A leucine in one helix of the IS66 family transposase from an unclassified Halorhodospira lay where two helices of a 63-residue minibinder converged on it. A structure prediction model supplied every structure described here and judged every change in binding, and nothing was measured in the lab.

Target sequence: KKLARQGASRGALPENLPREPKRHDYTDEQRRELEARYGPLEEVSVEITETLEYRPGSFYVLRHERPNYAVTDESGERTIITPDKSTAPIPGSQAGVTLIAHAILSKVDDKLPLNRIANQFARDGMKLPRQRLDDYFSSAARVLAPVATCIHEDALNS

Starting binder sequence: SPLRMYVAALRFLAALRRARRRGPPDPILDEFIEAVEPIIPWLRREVRREARRRGLHGFLDDQ

Co-folded model of the target and the binder:
């Protein structure tokens, strides 16, 4: 019920975890095309979102930065453009892709039931109870449906 | 067991790549592929470490 370091309704992840920045900007080609259309791109702000990530032995927070550019369109109106990139593989969740991938791989190992996975994550710095892990698996199933289809087909062809 | 997890990771990555090839471009599948790829060599090292503890020197010895 109670997660000591993470509020259920907030976007903030525990401050004691290290933050790694990751900038998501237009490619050089995209920038050239946009500048040809709109003129120089003026960065006026940055969108920050955070995801909880995992690497063996530790948790970290990936701090996704996407610049907001002010541009003037052909009609003379100012508008904001920002690079169009999803940083949250499960909508409404702060679980990052590396955490979800590692949890999935730990789950398929017959010797790692959910409570042992949760204990392993707690030793690595983050208390993620079984219910939270189960929610991650349930939410990931929709996103990974094409992968599940491929796995099912492999079993039929063996 | 690190060996079971290693085999599972190889199968998961293969399925991810196949699903990505079969459908339209999918940035989420691309992110999963990128996340799983570095797990493979880490698990390989864990399997080799476990094999050495059991006296099976040279198991999975390649680049």
């Amino acid at each position: 019920k109670k997660l000591a370091r993470q509020g259920a309704s907030r976007g903030a992840l525990p401050e004691n975890l290290p933050r790694e920045p990751k900038r998501h900007d237009y490619t050089d080609e995209q920038r050239r095309e946009l500048e040809a259309r709109y003129g120089p791109l003026e960065e006026v702000s940055v969108e920050i979102t955070e995801t909880l990530e995992y690497r063996p032995g530790s948790f970290y927070v990936l701090r996704h930065e996407r610049p907001n550019y002010a541009v003037t369109d052909e009609s003379g109106e100012r508008t904001i453009i920002t690079p169009d990139k999803s940083t949250a593989p499960i909508p409404g969740s702060q679980a990052g892709v590396t955490l979800i991938a590692h949890a999935i791989l730990s789950k398929v190992d017959d010797k790692l039931p959910l409570n042992r996975i949760a204990n392993q994550f707690a030793r690595d710095g983050m208390k993620l109870p079984r219910q939270r892990l189960d929610d991650y698996f349930s939410s990931a199933a929709r996103v990974l449906a094409p992968v599940a289809t491929c796995i099912h087909e492999d079993a039929l062809n063996s | 067991s690190p060996l079971r997890m290693y085999v599972a990771a190889l199968r998961f990555l293969a399925a991810l790549r196949r699903a990505r090839r079969r459908g339209p471009p999918d940035p989420i599948l691309d992110e999963f592929i990128e996340a799983v790829e570095p797990i493979i060599p880490w698990l390989r090292r864990e399997v080799r470490r476990e094999a050495r503890r059991r006296g099976l020197h040279g198991f999975l010895d390649d680049q």

That leucine, the target's Leu105, met binder Met5, Ala9 and Phe12 from the first helix and Ile39 from the second. The first helix ran from the target's Asp109 and Asp110 past Val147 to Cys150, while the second covered the target's Pro89, Val97 and Ala101. Each design was made from, and compared with, the best binder so far, called the reference.

## Design 1: positions 19 and 22

Serine in place of Ala19 and glutamate in place of Arg22 made the modelled interaction far weaker. In the first helix, Ala19 had rested on the target's Pro146 and Val147, while Arg22 lay against its Cys150 and paired with its Glu153. The variant could not be placed with confidence. A hydroxyl on a nonpolar patch or an acid facing another acid could each have been responsible.

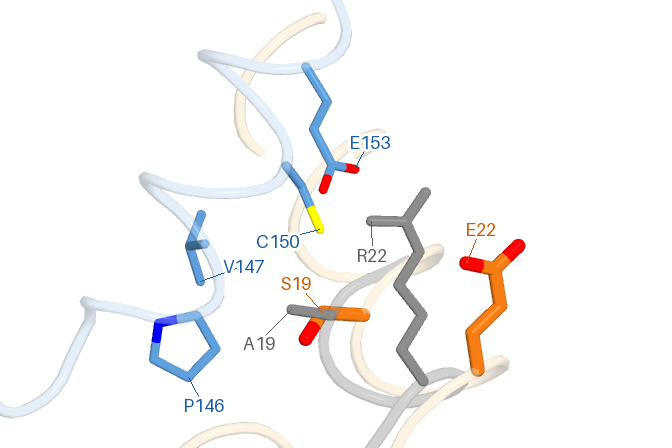
Serine in place of Ala19 and glutamate in place of Arg22, laid onto the earlier pose, with old side chains gray, new ones orange and target Pro146, Val147, Cys150 and Glu153 blue. Here and below, any dashes link polar atoms that lie close in one sampled model; the text follows the consensus of the predictions, so the two can differ.

## Design 2: positions 12 and 18

With arginine in place of Phe12 and lysine in place of Arg18, the modelled interaction weakened sharply. Phe12 had covered the target's Ile104, Leu105 and Val147, and Arg18 had touched its Cys150 and formed a salt bridge with its Asp154. No reliable arrangement emerged. Since lysine kept the positive charge, the likelier cause was exchanging an aromatic ring for a charged group on a hydrophobic surface.

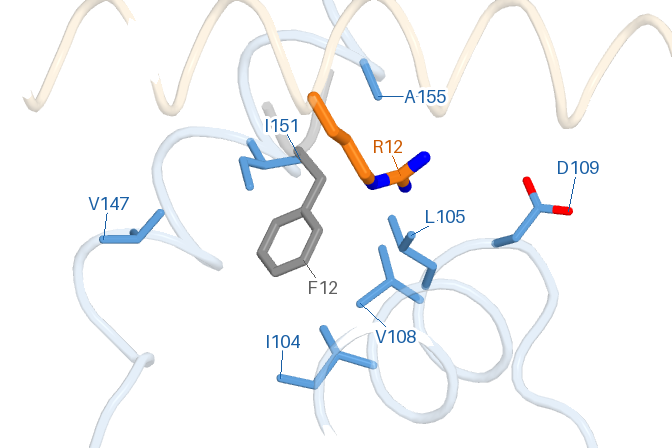
Arginine in place of Phe12, near target Ile104, Leu105 and Val147.

## Design 3: positions 19 and 35

Isoleucine in place of Ala19 and proline in place of Ala35 gave a much weaker modelled interaction, with the binder's position uncertain. Ala19 had fitted against target Pro146 and Val147, and Ala35, in the second helix, against target Val97 and Thr98. Isoleucine may have been too bulky, and proline, which lacks a backbone amide hydrogen, may have distorted its helix.

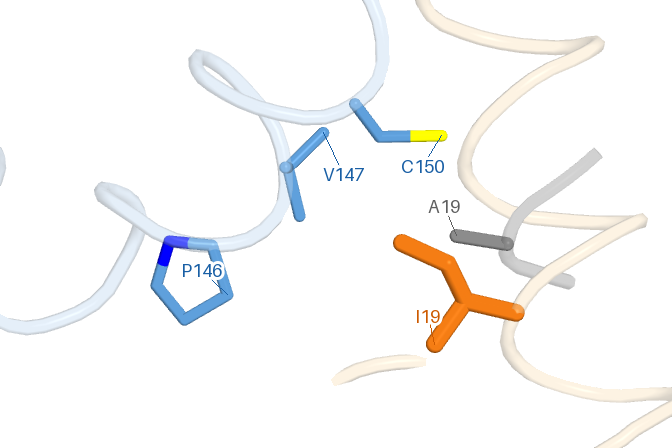
Isoleucine in place of Ala19, beside target Pro146, Val147 and Cys150.

## Design 4: positions 31 and 36

Leucine in place of Glu31 and methionine in place of Val36 strengthened the modelled interaction. Leu31 kept the glutamate's contact with target Val97 and added target Pro89. Val36 had only grazed the target's Ala101, whereas the longer methionine reached its Leu105. Both substitutions extended the second helix's nonpolar contact, so either could have helped. This design became the reference.

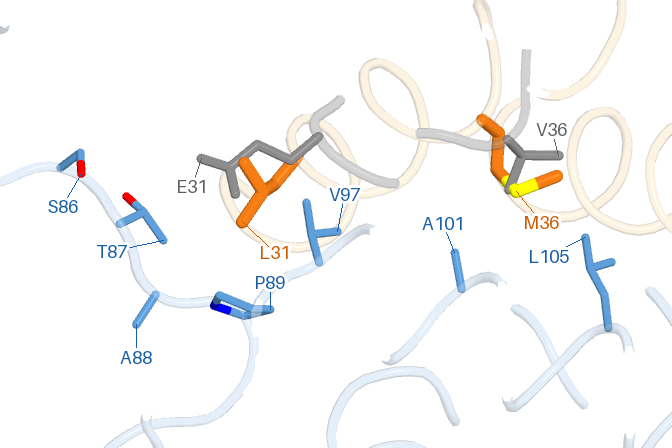
Leucine in place of Glu31 and methionine in place of Val36, with target Pro89, Val97, Ala101 and Leu105.

## Design 5: positions 29 and 43

Glutamate in place of Leu29, together with phenylalanine in place of Leu43, left the modelled interaction far weaker. Both leucines had been marginal to the interface, Leu29 brushing target Leu144 and Val147, and Leu43 target Leu105. Such light contacts did not explain why no dependable complex was predicted. Perhaps the new charge or the larger ring disturbed the binder's own packing.

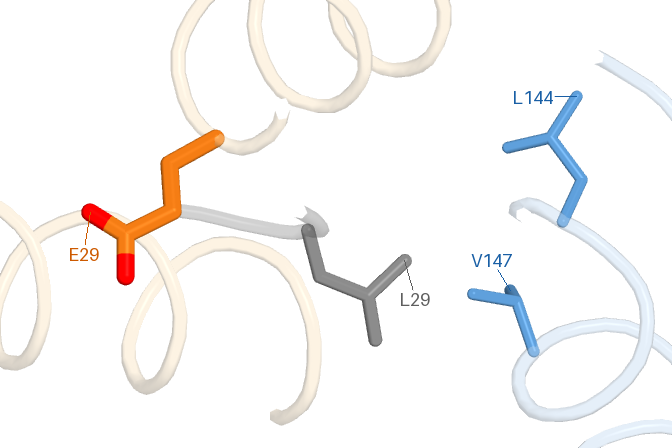
Glutamate in place of Leu29, near target Leu144 and Val147.

## Design 6: position 16

Valine in place of Leu16 was enough to weaken the modelled interaction greatly. Leu16 had reached from the first helix to the target's Val147, and without it the binder had no well-defined placement. Valine is also hydrophobic, but it is shorter, branches next to the backbone and favors helices less, so shape probably mattered here as well as polarity.

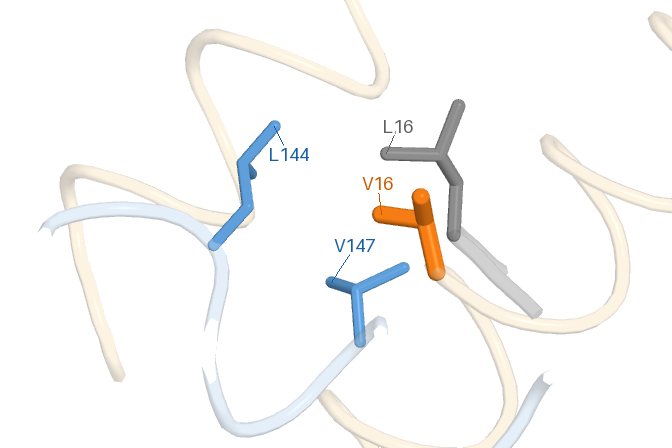
Valine in place of Leu16, with target Leu144 and Val147.

## Design 7: positions 9 and 31

A design with methionine in place of Ala9 and isoleucine in place of Leu31 had a far weaker modelled interaction and no trustworthy pose. Ala9 had sat against target Leu105, and Leu31 against target Pro89 and Val97. Methionine may have crowded a space suited to a methyl group, although the shifted branch of isoleucine could also have spoiled the fit.

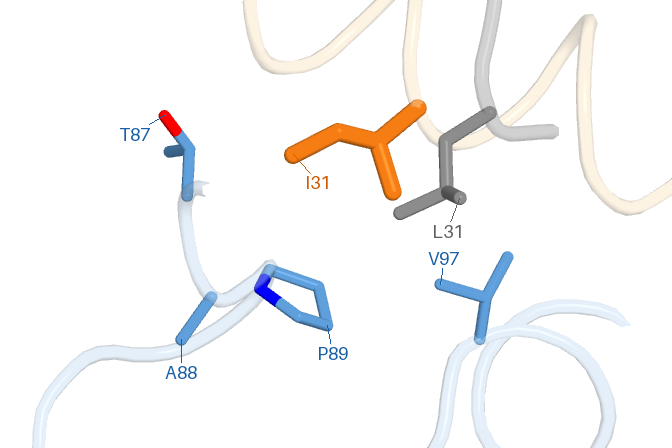
Isoleucine in place of Leu31, beside target Thr87, Ala88, Pro89 and Val97.

## Design 8: positions 29 and 36

Isoleucine in place of Leu29 and valine in place of Met36 left the modelled interaction essentially unchanged. Ile29 settled on target Val147, while binder Phe12 lost that contact and Ala19 lost target Pro146. Val36 fell short of target Leu105, but binder Ile39 now met it. This hinted that Leu31 had mattered more than Met36 in design 4, unless Ile29 offset a loss. Neither substitution was kept.

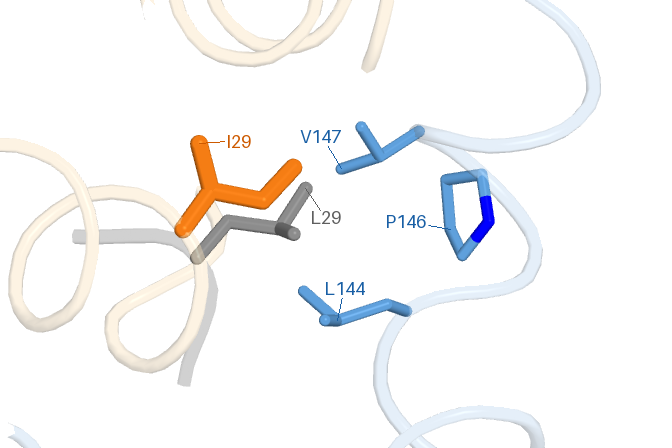
Isoleucine in place of Leu29, near target Leu144, Pro146 and Val147.

## Design 9: positions 11 and 32

With histidine in place of Arg11 and leucine in place of Phe32, the modelled interaction became much weaker and the docking uncertain. Arg11 had made no lasting target contact, whereas Phe32 had nestled among the target's Pro89, Val97, Ile100, Ala101 and Leu144. Leucine probably underfilled that hydrophobic pocket, though its effect was not tested alone.

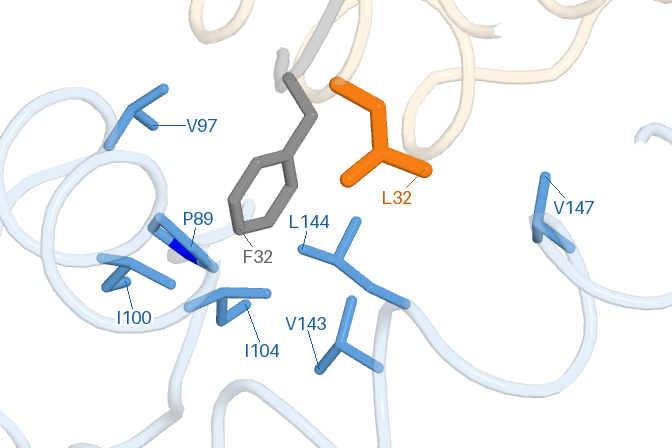
Leucine in place of Phe32, among target Pro89, Val97, Ile100 and Leu144.

## Design 10: position 5

Arginine in place of Met5 made the modelled interaction stronger. In the reference, this methionine near the start of the first helix had only skimmed target Leu105 and Ser106. Arginine lay against both, hydrogen-bonded to Ser106 and formed a salt bridge with target Asp110, while binder Ala8 gained contact with target Asp109. A long aliphatic stem with a positive tip appeared to suit this boundary between nonpolar and acidic surface. The design became the new reference.

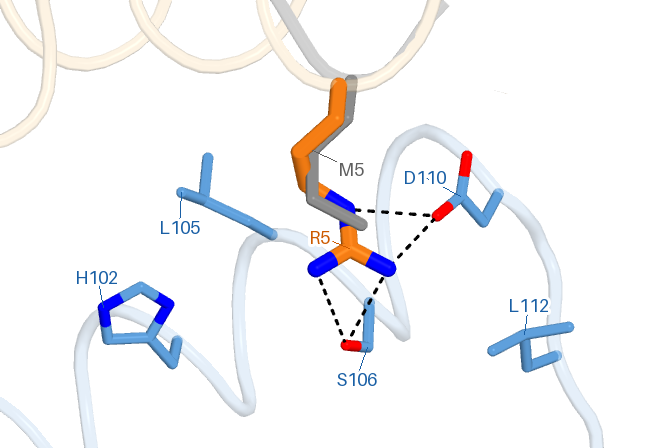
Arginine in place of Met5, with target Leu105, Ser106 and Asp110.

## Design 11: positions 4 and 27

Asparagine in place of Arg4 and glycine in place of Pro27 produced a stronger modelled interaction. Arg4 had lightly touched target Asp109 and Asp110, and asparagine brushed only Asp109. Position 27 grazed target Ser86 before and after. Elsewhere, binder Leu31 gained target Thr87, while Ala8 lost target Asp109 and Phe12 lost target Leu105. The contacts offered no clear explanation, though removing proline may have let the second helix settle differently. Both substitutions were carried forward.

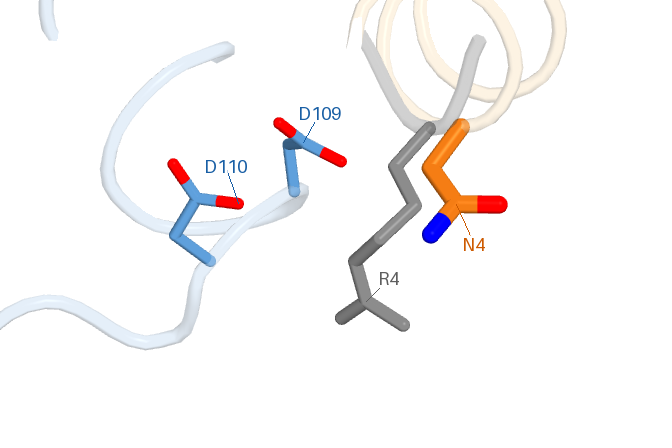
Asparagine in place of Arg4, near target Asp109 and Asp110.

## Design 12: positions 16 and 28

Methionine in place of Leu16 and arginine in place of Ile28 weakened the modelled interaction severely. Met16 still met target Val147. Arg28 kept the isoleucine's contacts with target Pro89 and Val143, adding the target's Thr87, Pro91 and a hydrogen bond to its Ala88 backbone. However, binder Arg5 lost its packing against target Leu105 and Ser106, and Phe12 lost target Leu144. The longer side chains may have gained local contact at the cost of unseating the first helix.

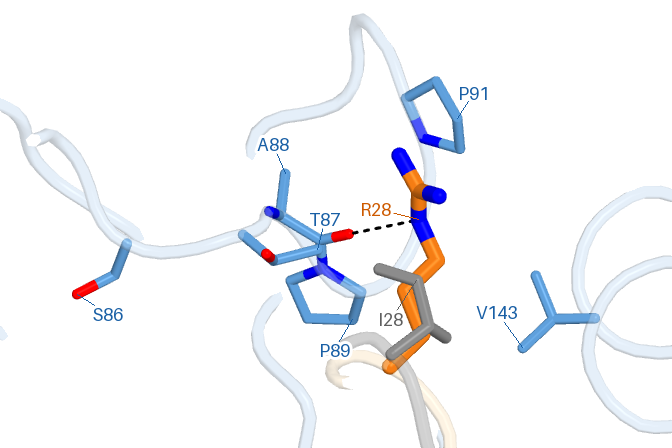
Arginine in place of Ile28, with target Thr87, Ala88, Pro89, Pro91 and Val143.

## Design 13: positions 16 and 32

When methionine in place of Leu16 was paired with isoleucine in place of Phe32, the modelled interaction was far weaker, and no convincing complex remained. Leu16 had touched target Val147, and Phe32 had filled the pocket around target Ile100 and Leu144. Losing the ring was a plausible cause, but Met16, shared with design 12, could also have contributed.

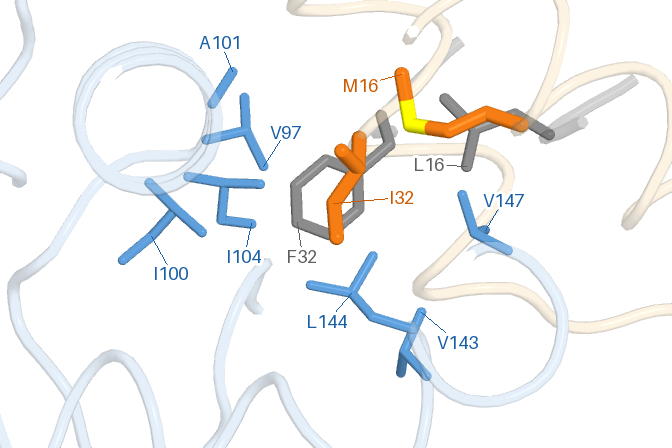
Isoleucine in place of Phe32 and methionine in place of Leu16, with target Val97, Ile100, Leu144 and Val147.

## Design 14: positions 11 and 37

Leucine in place of Arg11 and glutamine in place of Glu37 gave a weaker modelled interaction. Neither position touched the target consistently, before or after. Binder Met36 lost target Leu105, while Glu34 gained a salt bridge with target Lys22 and Trp42 reached target His102. These mixed shifts did not explain the decline, which was presumably indirect.

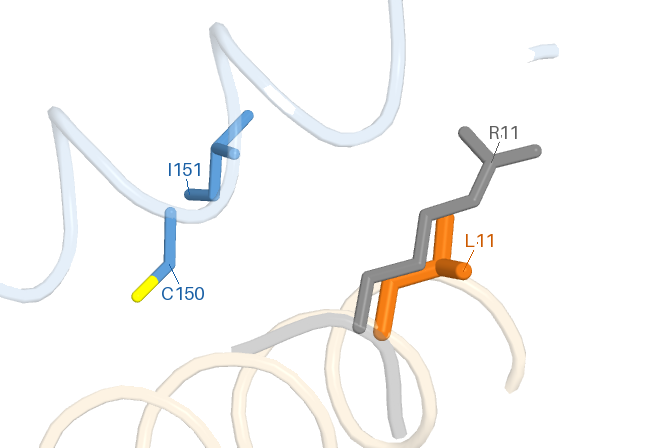
Leucine in place of Arg11, shown with target Cys150 and Ile151.

## Design 15: positions 5 and 31

Restoring methionine in place of Arg5 and glutamate in place of Leu31 made the modelled interaction much weaker. Arg5 had engaged the target's Leu105 and Ser106 and, in this reference, formed its salt bridge with target Asp109. Methionine offered only a backbone hydrogen bond to that aspartate. Leu31 had spanned the target loop from Ser86 to Pro89 as well as Val97, but glutamate retained only Val97. New contacts elsewhere, including binder Phe12 on target Leu105, evidently did not compensate.

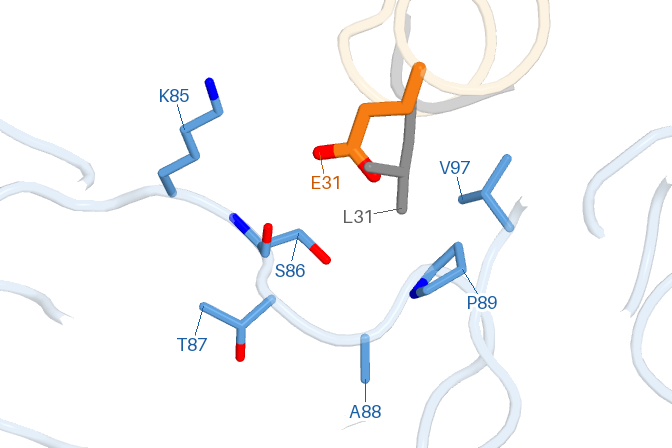
Glutamate in place of Leu31, beside target Lys85 through Pro89 and Val97.

## Design 16: positions 28 and 32

With aspartate in place of Ile28 and arginine in place of Phe32, the modelled interaction weakened drastically. Ile28 had lain on target Pro89 and Val143, one helical turn from Phe32 in its pocket. The variant could not be positioned reliably, probably because burying charges on this nonpolar surface would strip them of water without supplying partners.

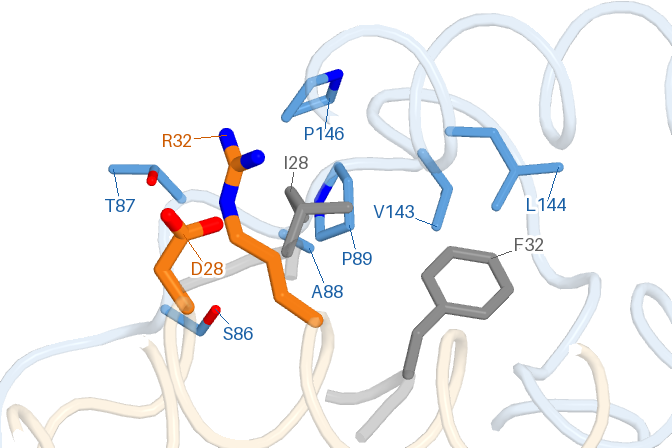
Arginine in place of Phe32 and aspartate in place of Ile28, near target Pro89, Val143 and Leu144.

## Design 17: positions 18 and 42

Methionine in place of Arg18 and leucine in place of Trp42 led to a far weaker modelled interaction. Arg18 no longer had a steady partner in the reference, and methionine gained target Cys150. Leu42, however, scarcely reached target Pro56, on which the tryptophan had rested, and binder Arg5 lost its packing against target Leu105 and Ser106. Aromatic rings stack well on proline, so removing the indole may have been the costlier substitution.

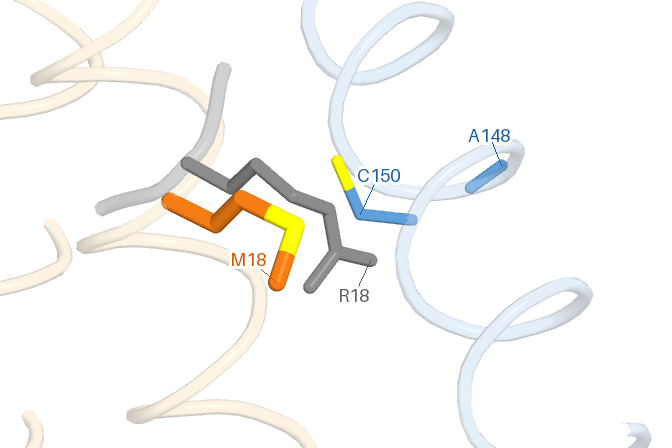
Methionine in place of Arg18, with target Ala148 and Cys150.

## Design 18: positions 9 and 32

Glycine in place of Ala9 and tryptophan in place of Phe32 greatly weakened the modelled interaction. Glycine gave up most of alanine's contact with target Leu105. Tryptophan kept the phenylalanine's partners and added target Ile104, but binder Ile28 lost target Pro89 and Arg5 no longer lay against target Ser106. The larger ring may have displaced its neighbors, or glycine may have loosened the first helix.

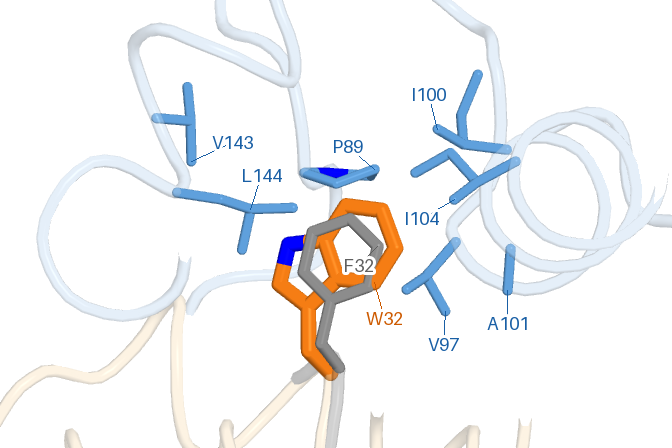
Tryptophan in place of Phe32, among target Pro89, Val97, Ile100, Ile104 and Leu144.

## Design 19: positions 5 and 29

Glycine in place of Arg5, with isoleucine in place of Leu29, left the modelled interaction far weaker and the pose unresolved. Leu29 had only brushed target Leu144 and Val147, and isoleucine had been tolerated there in design 8. Suspicion therefore fell on glycine, which tends to destabilize helices and had no side chain to engage target Leu105, Ser106 and Asp109.

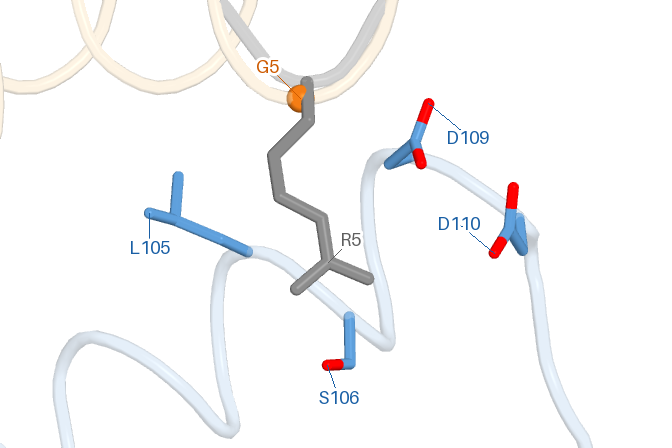
Glycine in place of Arg5, laid onto the earlier pose, with target Leu105, Ser106, Asp109 and Asp110.

## The binder and its site

Design 11 was the best overall, with a modelled interaction far stronger than that of the starting binder. It carried asparagine in place of Arg4, arginine in place of Met5, glycine in place of Pro27, leucine in place of Glu31 and methionine in place of Val36.

Final binder sequence: SPLNRYVAALRFLAALRRARRRGPPDGILDLFIEAMEPIIPWLRREVRREARRRGLHGFLDDQ

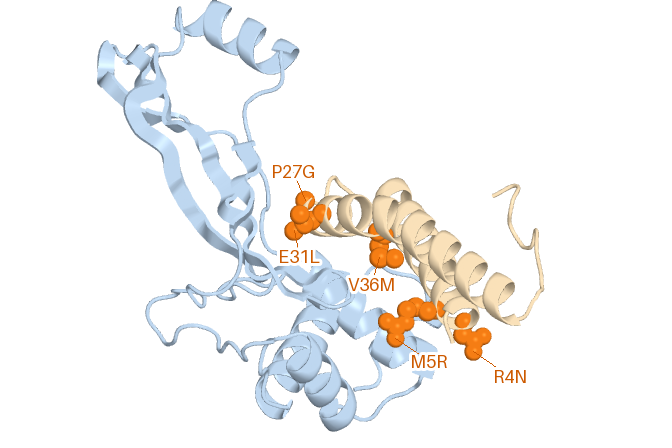
The whole final complex, with the target pale blue, the binder pale orange and side chains that differ from the start as orange spheres.

The predictions favored a closely fitted hydrophobic face. On the binder's second helix, this meant Phe32 in the pocket formed by target Pro89, Val97, Ile100, Ala101 and Leu144, with aliphatic Ile28 and Leu31 along the adjoining target loop and aromatic Trp42 on target Pro56. On the first helix, it meant Phe12 and Leu16 over target Val147. Small alanines at binder positions 9, 19 and 35 lay where the chains came close. Charge was favored at the rim, where binder Arg5 could cross target Leu105 to reach its Ser106 and an aspartate.

The predictions disfavored shortening Leu16 to valine. They also went against designs that put charge into the hydrophobic face, resized Phe32, replaced the close-fitting alanines, or removed Arg5 or Trp42, although those lessons came from paired substitutions and were less certain individually. Extra contact at one position was not enough, and the favored side chains appeared to be those that let both helices stay seated on the target.